# Substitutions in a minibinder against a YgiT-type zinc finger protein

The target was a YgiT-type zinc finger domain-containing protein from unclassified Bacteroidota.

Target sequence: MEEPMDEQREHLEGMSDLEGTPCFVCPEGEYQMDTTTRTLEDGDTVLVVKEVPALVCDKCGDAAFSETVSERLEGLLNEAVAAGVESEVRQYLTPQQPREPTGAV

Starting minibinder sequence: SPKKITKKQFKEAIRRLRERFRGSGKNYIIADQFGKVLYREVFEKRGKEVVSLEEVLKVLEVLEEMFEKYPGVEPEIVEEIASSLWELILELAQ

Co-folded model of the target and the binder:
């Protein structure tokens, strides 16, 4: 019997410890595990990343991010800068890598 | 003349703060959020591009006191975050 699978869930160490705790920004909201859209900028590059895992306040929408998510966002922004992107909208999930030919039909 | 810090220097201070809390689970998240909230209070809400260290310290002390009162946040960790961020700000300020 295999464990339940949540393949879209990353190791978000620390987030479960803060879920349900009061928002740092507003007096009446609480953080819930959810997703949010993050806009990142560096020089002339603007990168919008959708469905970013976060702790999100259920009243004001303030978002807090784990170390793993923060590092991935920085990596995505650095890739966009290196590629000379002016603006792009993408999903947080890992981009598909080119598949090697396998002969499968 | 009194020392000042720019938005760019402050963001670098936050980046280095995150590095100090790598591998610390929830404490990384708290540290990152502390830095971001302080940045918002000092720069964005005031519409400033450069602020004095005196202004930053006043807001930092208020924010430290607020974070120490939150459930699930240890006061000793908040003290470490605040002092670490202040140290980094002092290193980066002009």
């Amino acid at each position: 019997m295999e464990e339940p699978m949540d393949e879209q869930r990353e190791h978000l160490e620390g987030m479960s410890d803060l879920e349900g705790t009061p928002c740092f920004v507003c007096p009446e909201g609480e953080y819930q595990m959810d997703t949010t859209t993050r806009t990142l900028e560096d020089g002339d590059t603007v990168l919008v990343v959708k469905e970013v895992p976060a702790l999100v306040c259920d009243k004001c929408g303030d978002a807090a991010f784990s170390e793993t998510v923060s590092e991935r966002l920085e990596g995505l922004l650095n890739e966009a800068v290196a590629a000379g992107v002016e603006s792009e909208v993408r999903q947080y999930l890992t981009p598909q890598q080119p598949r090697e030919p396998t002969g499968a039909v | 003349s009194p020392k000042k810090i720019t938005k760019k220097q402050f963001k670098e201070a936050i980046r280095r703060l995150r590095e100090r809390f790598r591998g610390s689970g929830k404490n990384y998240i708290i540290a990152d959020q502390f830095g971001k909230v302080l940045y918002r209070e000092v720069f964005e809400k005031r519409g400033k591009e450069v602020v004095s260290l005196e202004e930053v310290l006043k807001v930092l002390e208020v924010l430290e006191e607020m974070f120490e009162k939150y459930p699930g946040v240890e006061p000793e960790i908040v003290e470490e975050i605040a002092s670490s961020l202040w140290e980094l700000i002092l290193e980066l300020a002009q």

Nothing here was measured; all structures and outcomes are computed predictions.

## Round 1

Binder Lys8 to Arg and Gly72 to Lys improved the modelled interface, and this design became the parent, the running best on which further substitutions were made.

Position 8, in helix 1, had no steady target contact with either side chain. Loop residue Gly72 had only grazed target Leu18, whereas lysine hydrogen-bonded to the backbone of target Asp17 and lay against Thr21. That added reach probably explained the gain, although it was not tested alone. Binder Ile29 lost contact with target Leu55.

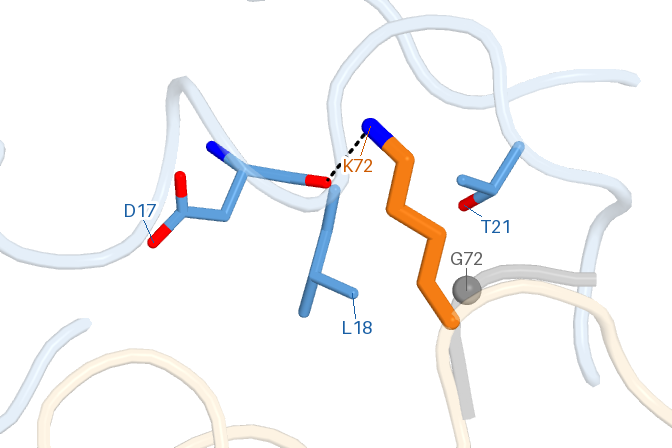
Binder Gly72 to Lys, with the old residue in gray, the new one in orange and target Asp17, Leu18 and Thr21 in blue. Dashes in these pictures mark polar contacts in a single prediction; the description keeps to bonds found in a majority of the models.

## Round 2

Binder Arg18 to Phe and Tyr70 to Ala gave a large predicted loss, and the parent was kept.

In helix 1, Arg18 had formed a salt bridge with target Glu74; phenylalanine found no steady partner. Loop residue Tyr70 had covered target Pro22, Cys23 and Phe24 and hydrogen-bonded to the Cys23 backbone, but alanine reached only Phe24. Either loss could have outweighed a new hydrogen bond from binder Lys72 to the target Glu19 backbone.

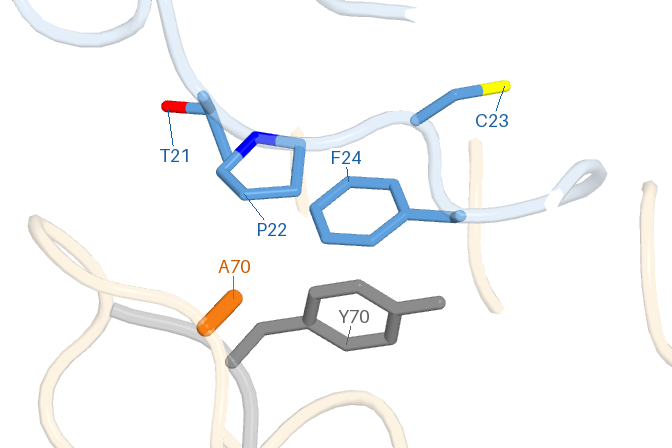
Binder Tyr70 to Ala beside target Thr21, Pro22, Cys23 and Phe24.

## Round 3

With binder Arg18 to Glu and Tyr28 to Phe, predicted affinity decreased sharply, so neither was carried forward.

The salt bridge to target Glu74 vanished again, and an acidic replacement was probably a poor match for that acidic region. In helix 2, Phe28 kept tyrosine's contacts with target Ser66, Glu67 and Ser70. This pointed toward position 18, without excluding a role for the missing hydroxyl.

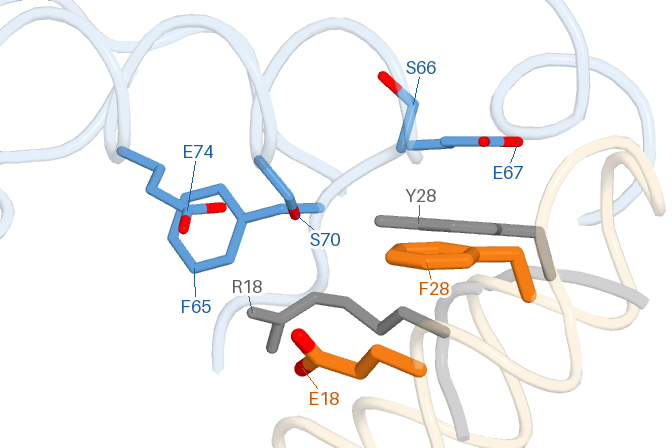
Binder Tyr28 to Phe and Arg18 to Glu, with target Ser66, Glu67, Ser70 and Glu74.

## Round 4

Binder Ile29 to Val and Pro71 to Lys made the modelled interaction weaker, and the parent stayed.

Ile29, in helix 2, had touched target Gly14, Met15, Leu18 and Ser66; the shorter valine retained only Leu18. In the loop, Lys71 traded proline's contact with target Pro22 for contacts with Cys23 and Phe24 and hydrogen bonds to the Cys23 and Cys26 backbones. Binder Ile30 reached target Phe24, but binder Tyr70 lost both Pro22 and Phe24. The new bonds apparently did not repay the lost packing.

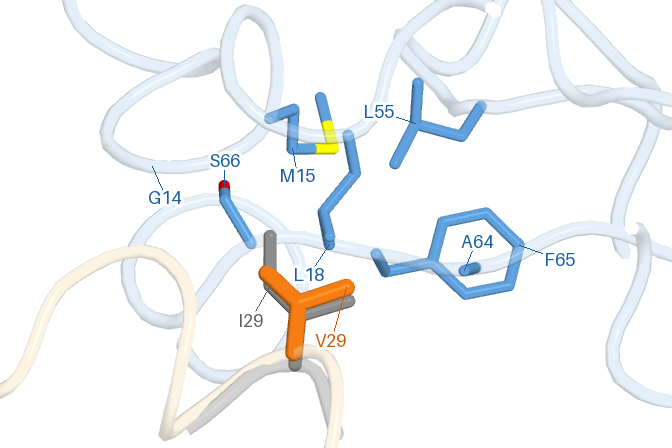
Binder Ile29 to Val among target Gly14, Met15, Leu18 and Ser66.

## Round 5

Binder Lys26 to Ser with Tyr70 to Arg was predicted to be deleterious and was dropped.

In helix 2, Ser26 kept lysine's contact with target Leu18 but exchanged Asp17 for Gly14. Arg70 hydrogen-bonded to the backbones of target Pro22 and Cys23 and still rested against Pro22 and Phe24, while binder Lys72 bonded to the target Glu19 backbone. These contacts did not clearly explain the loss, though replacing a rigid ring with a flexible chain may have contributed.

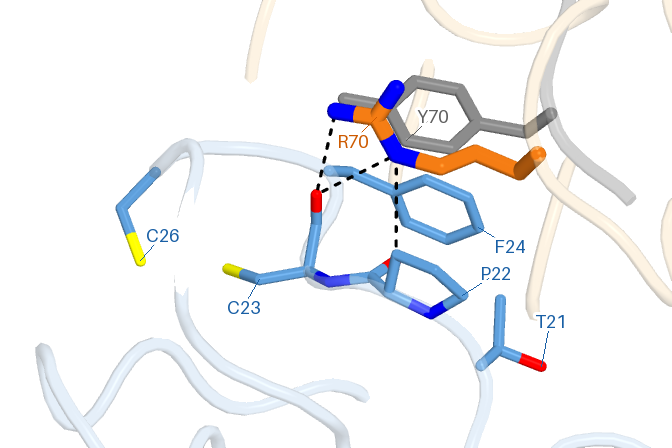
Binder Tyr70 to Arg near target Pro22, Cys23 and Phe24.

## Round 6

After binder Arg15 to Phe and Val37 to Ala, the modelled interface deteriorated, leaving the parent in place.

Arg15, in helix 1, had leaned on target Glu74, and Val37, in helix 2, had brushed target Val25. Neither replacement held a steady contact, although binder Gln33 gained a hydrogen bond to target Tyr31. Removing positive charge near a glutamate and shrinking a hydrophobic side chain were both plausible costs.

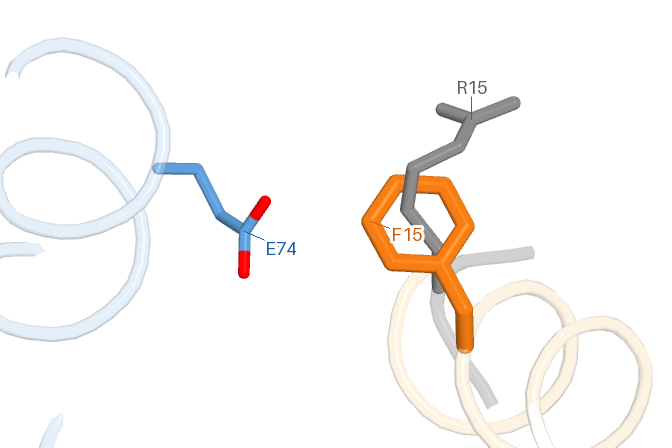
Binder Arg15 to Phe, shown with target Glu74.

## Round 7

Binder Lys36 to Tyr and Lys72 to Asn decreased predicted affinity and were not kept.

Lys36, in helix 2, had sat near the like charge of target Arg38; tyrosine removed that pairing and lightly touched target Asp62. Asn72 lost the hydrogen bond to the target Asp17 backbone and only skimmed Asp17 and Thr21. Its shorter reach seemed the likelier cause. Elsewhere, binder Arg15 gained a salt bridge to target Glu74 and binder Ile29 regained target Leu55, without rescuing the design.

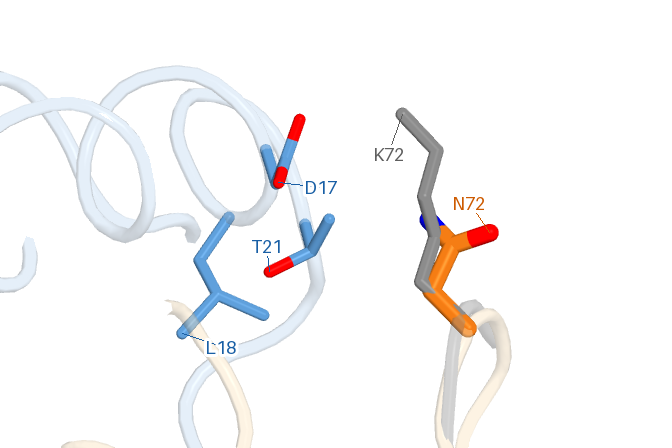
Binder Lys72 to Asn beside target Asp17, Leu18 and Thr21.

## Round 8

Binder Lys36 to Ile and Tyr70 to His produced a predicted gain, and both entered the new parent.

Ile36 lightly touched target Arg38 and Phe65, presumably relieving lysine's repulsion. His70 gave up target Cys23 but kept Pro22 and Phe24, settled against Thr21, and hydrogen-bonded to Thr21 and the Pro22 backbone. A compact polar ring may suit this target loop, though neither substitution was isolated.

Elsewhere, binder Ile30 shifted from target Leu18 to Phe24, binder Lys11 bonded to the target Glu41 backbone, and binder Arg18 came near the like charge of target Arg38.

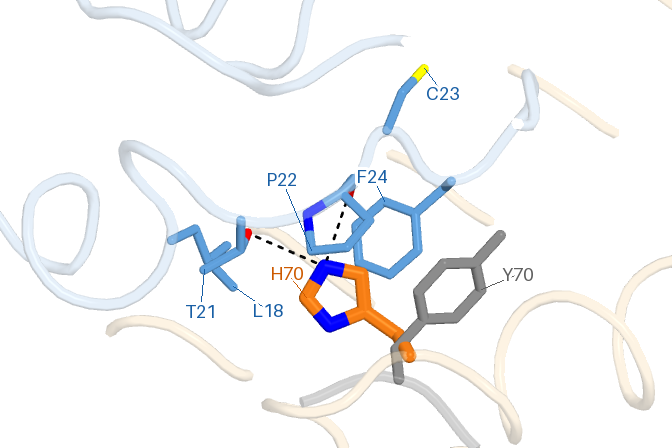
Binder Tyr70 to His with target Thr21, Pro22, Cys23 and Phe24.

## Round 9

Binder Gly23 to Arg and His70 to Leu were predicted to be strongly deleterious together and were discarded.

The variant could not be placed reliably on the target, so its contacts were unknown. In the parent, the backbone of loop residue Gly23 had hydrogen-bonded to target Glu67. Arginine may have disfavored a conformation that glycine allowed, and leucine could not supply histidine's side-chain hydrogen bonds.

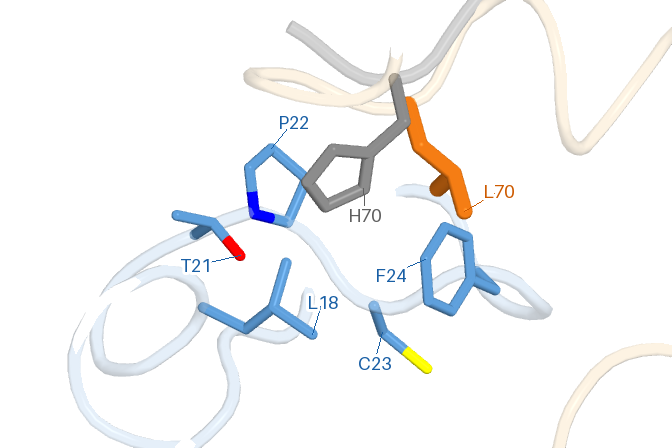
Binder His70 to Leu, laid onto the parent's pose near target Thr21, Pro22 and Phe24.

## Round 10

With binder Lys26 to Trp and Ile29 to Phe, the modelled interaction got much weaker, and the parent was retained.

Both rings kept target Leu18. Trp26 exchanged target Asp17 for Thr21 and Phe24, while Phe29 left target Gly14, Met15, Phe65 and Ser66 for Phe24, Leu55 and Ala64. Binder Tyr28 and Asp32 lost target Ser70, and binder Arg15 lost target Glu74, suggesting that the extra bulk had shifted the binder's seating.

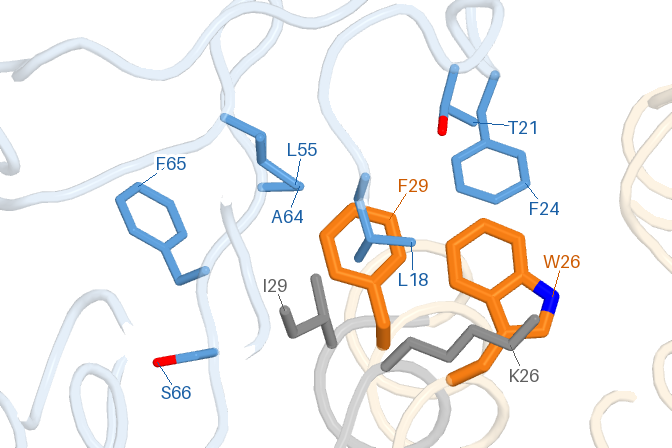
Binder Ile29 to Phe and Lys26 to Trp among target Leu18, Thr21, Phe24, Leu55 and Ala64.

## Round 11

Binder Arg22 to Leu and Ile29 to Glu brought a large predicted loss and were set aside.

Loop residue Arg22 had lain against target Glu67 and formed a salt bridge with Glu71; leucine scarcely reached Glu67. Glu29 kept target Gly14, Met15 and Ser66 but lost Leu18 and Phe65, and binder Lys26 also lost Leu18. Placing a carboxylate on this largely nonpolar patch was probably costly.

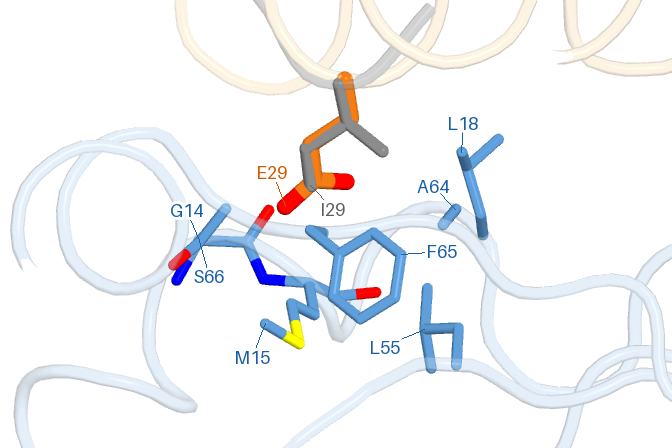
Binder Ile29 to Glu with target Gly14, Met15, Leu18, Phe65 and Ser66.

## Round 12

Binder Arg40 to Tyr and Phe67 to Lys greatly decreased predicted affinity, so the parent stood.

Arg40, in helix 2, had formed a salt bridge with target Asp62, and tyrosine made no lasting contact. In helix 3, Lys67 still met target Phe24, but offered a charged chain in place of an aromatic ring. Either change could have hurt. Hydrogen bonds also disappeared from binder Gln33 to the target Ala63 backbone and from binder His70 to target Thr21.

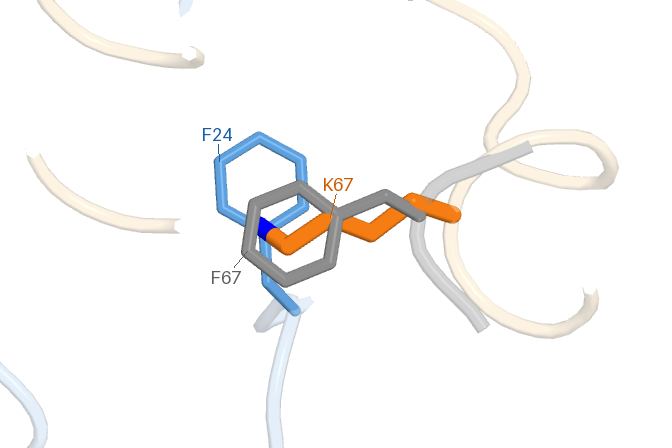
Binder Phe67 to Lys against target Phe24.

## Round 13

On combining binder Tyr28 to Glu with Arg40 to His, the modelled interface deteriorated markedly, and the pair was rejected.

Glu28 lost target Ser66 and Ser70 and sat against Glu67, where the like charges probably repelled. His40 did not maintain the salt bridge to target Asp62. Binder Arg18 moved onto target Glu67 and Ser70, while binder Gly23 lost its hydrogen bond to Glu67 and binder Arg15 left target Glu74.

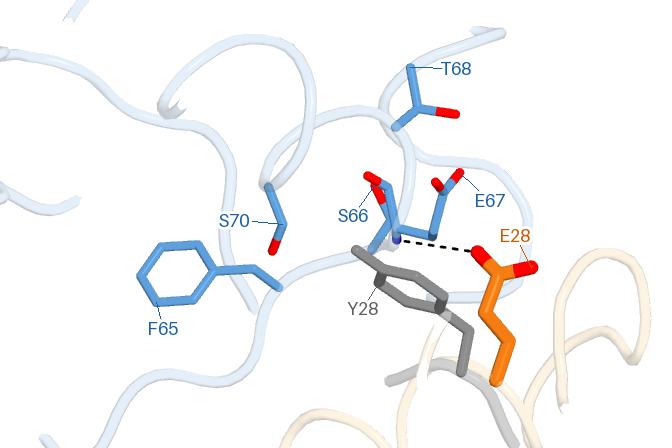
Binder Tyr28 to Glu beside target Ser66, Glu67 and Ser70.

## Round 14

Binder Arg22 to Asn with Gln33 to Ser was predicted to be about neutral, and the parent was unchanged.

Asn22 stayed against target Glu67 without the salt bridge to Glu71. In helix 2, Gln33 had hydrogen-bonded to target Asp62 and the Ala63 backbone and touched Ala64. Serine met target Phe24 instead, while binder Ile29 picked up Ala64. The lost polar contacts seemed either dispensable or offset by the new packing.

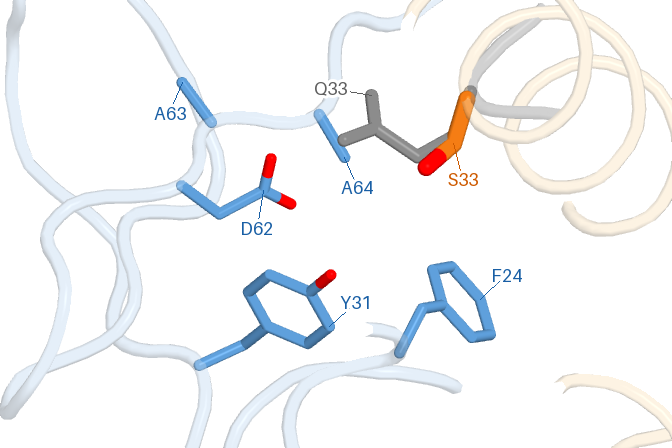
Binder Gln33 to Ser with target Phe24, Asp62, Ala63 and Ala64.

## Round 15

Binder Gly25 to Leu and Tyr28 to Glu led to a steep predicted loss and were not adopted.

No trustworthy bound arrangement emerged, so any explanation was tentative. Loop residue Gly25 had just touched target Gly14, possibly leaving little room for leucine. Glu28 again removed the ring that had spanned target Ser66, Glu67 and Ser70, and may have repelled Glu67.

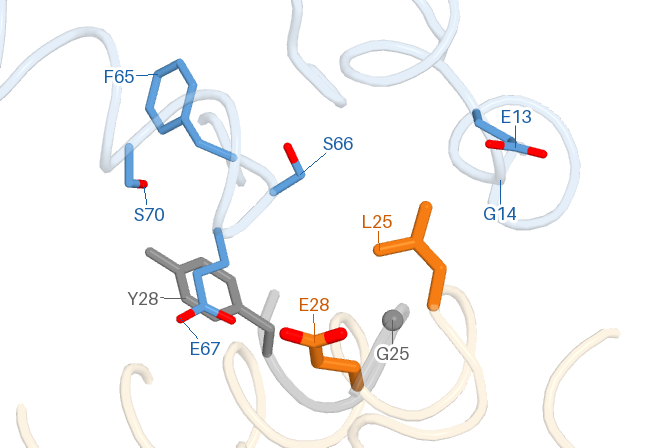
Binder Tyr28 to Glu and Gly25 to Leu, laid onto the parent's pose near target Gly14, Ser66, Glu67 and Ser70.

## Round 16

Binder Ile30 to Val and Phe67 to Trp weakened the modelled interaction, and the parent remained.

Position 30, in helix 2, and position 67, in helix 3, contacted target Phe24 both before and after. Binder His70 lost its hydrogen bond to target Thr21. The contacts explained little else, though resizing the side chains around target Phe24 may have disturbed the fit nearby.

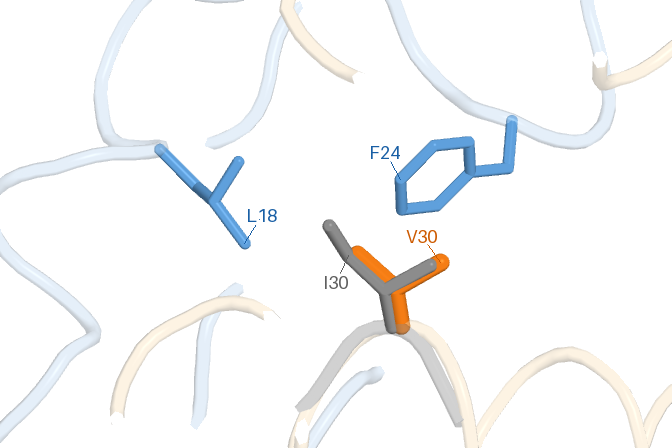
Binder Ile30 to Val near target Leu18 and Phe24.

## Round 17

With binder Arg22 to His and His70 to Glu, predicted affinity decreased substantially, and neither was retained.

His22 touched and hydrogen-bonded to target Glu67 but lacked the Glu71 salt bridge. Glu70 stayed on target Pro22 and Phe24 without histidine's hydrogen bonds or its contact with Thr21. Binder Lys11 and Arg15 lost their target contacts, and binder Ile30 slipped from target Phe24 to Leu18. Because round 14 had tolerated losing the same salt bridge, position 70 was the likelier cause.

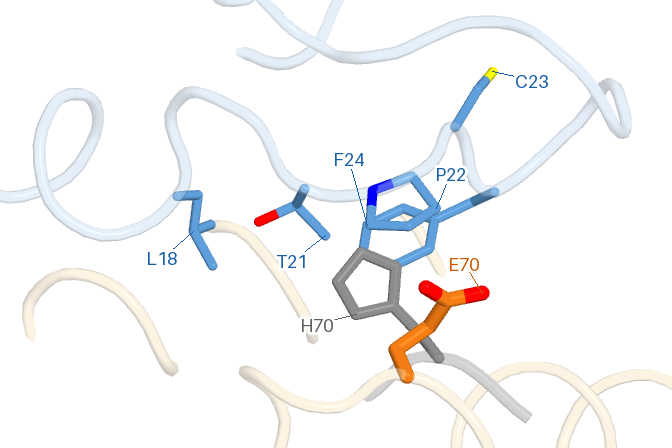
Binder His70 to Glu beside target Thr21, Pro22 and Phe24.

## Round 18

Binder Arg15 to Lys and Phe67 to Leu made the modelled interaction far weaker and were dropped.

Lys15 kept the charge but not the contact with target Glu74. Leu67 still touched target Phe24, but binder Val73 no longer did, and binder Lys11 lost its bond to the target Glu41 backbone. Such a large effect from conservative substitutions suggested that shape mattered at one or both positions.

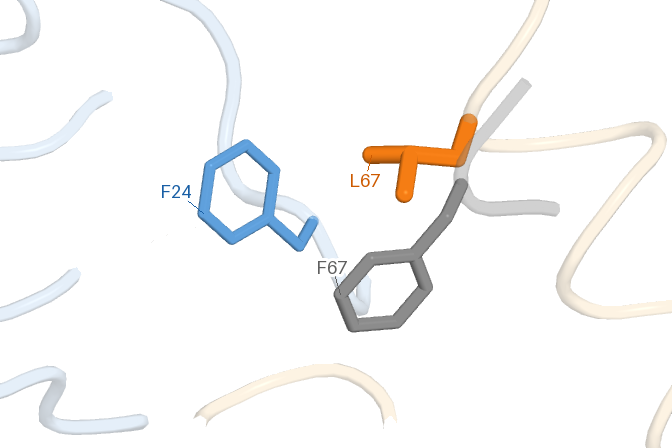
Binder Phe67 to Leu against target Phe24.

## Round 19

Binder Arg22 to Leu with Pro71 to Arg was predicted to be severely deleterious, and the parent was kept.

The variant's placement was too uncertain to assign contacts. In the parent, Arg22 had engaged target Glu67 and Glu71, and Pro71 had rested on target Pro22. Leucine may have suited the acidic surface poorly, and removing proline may have loosened the loop carrying binder His70.

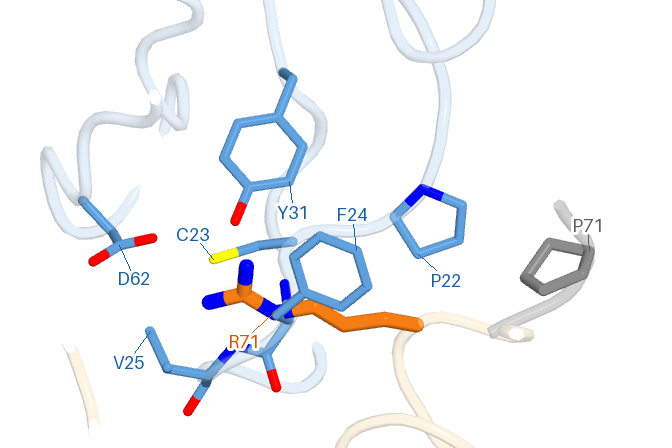
Binder Pro71 to Arg, laid onto the parent's pose near target Pro22, Cys23 and Phe24.

## The final design and what the predictions favor

The best design came from round 8 and carried Lys8 to Arg, Lys36 to Ile, Tyr70 to His and Gly72 to Lys. It showed a large predicted gain over the start, with a confidently modelled interface.

Final sequence: SPKKITKRQFKEAIRRLRERFRGSGKNYIIADQFGIVLYREVFEKRGKEVVSLEEVLKVLEVLEEMFEKHPKVEPEIVEEIASSLWELILELAQ

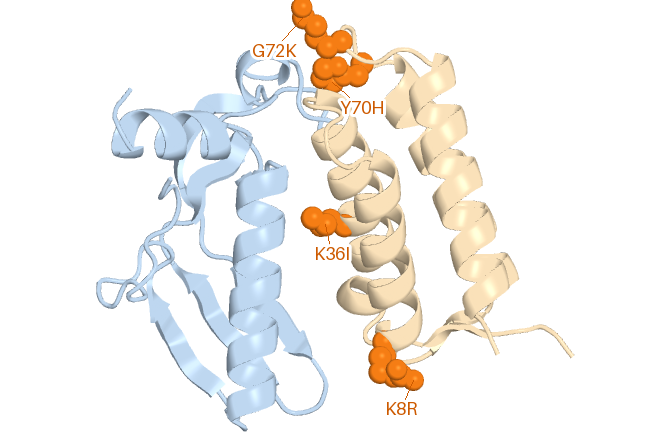
The whole final complex, with the target in pale blue, the binder in pale orange and side chains that differ from the start as orange spheres.

Substitutions always came in pairs, so preferences at single positions remain inferences. Around the target loop from Thr21 to Phe24, the predictions favored a hydrogen-bonding ring at binder position 70, with histidine in the best design, followed by a rigid Pro71 and a long Lys72. Target Phe24 appeared best served by the hydrophobic group of binder Ile30, Phe67 and Val73. The patch around target Met15 and Leu18 favored isoleucine at binder position 29 over smaller, aromatic or charged replacements.

Along the target's acidic helix, the predictions favored keeping binder Arg15, Arg18, Gly23 and Tyr28. On the target's strands, they favored binder Arg40 opposite Asp62 and an uncharged isoleucine at binder position 36 near Arg38. Binder positions 22 and 33 together tolerated smaller polar residues.

The predictions argued against acidic residues at binder positions 18, 28, 29 and 70, added bulk at 26 and 29, and replacing Gly23, Gly25, Phe67 or Pro71.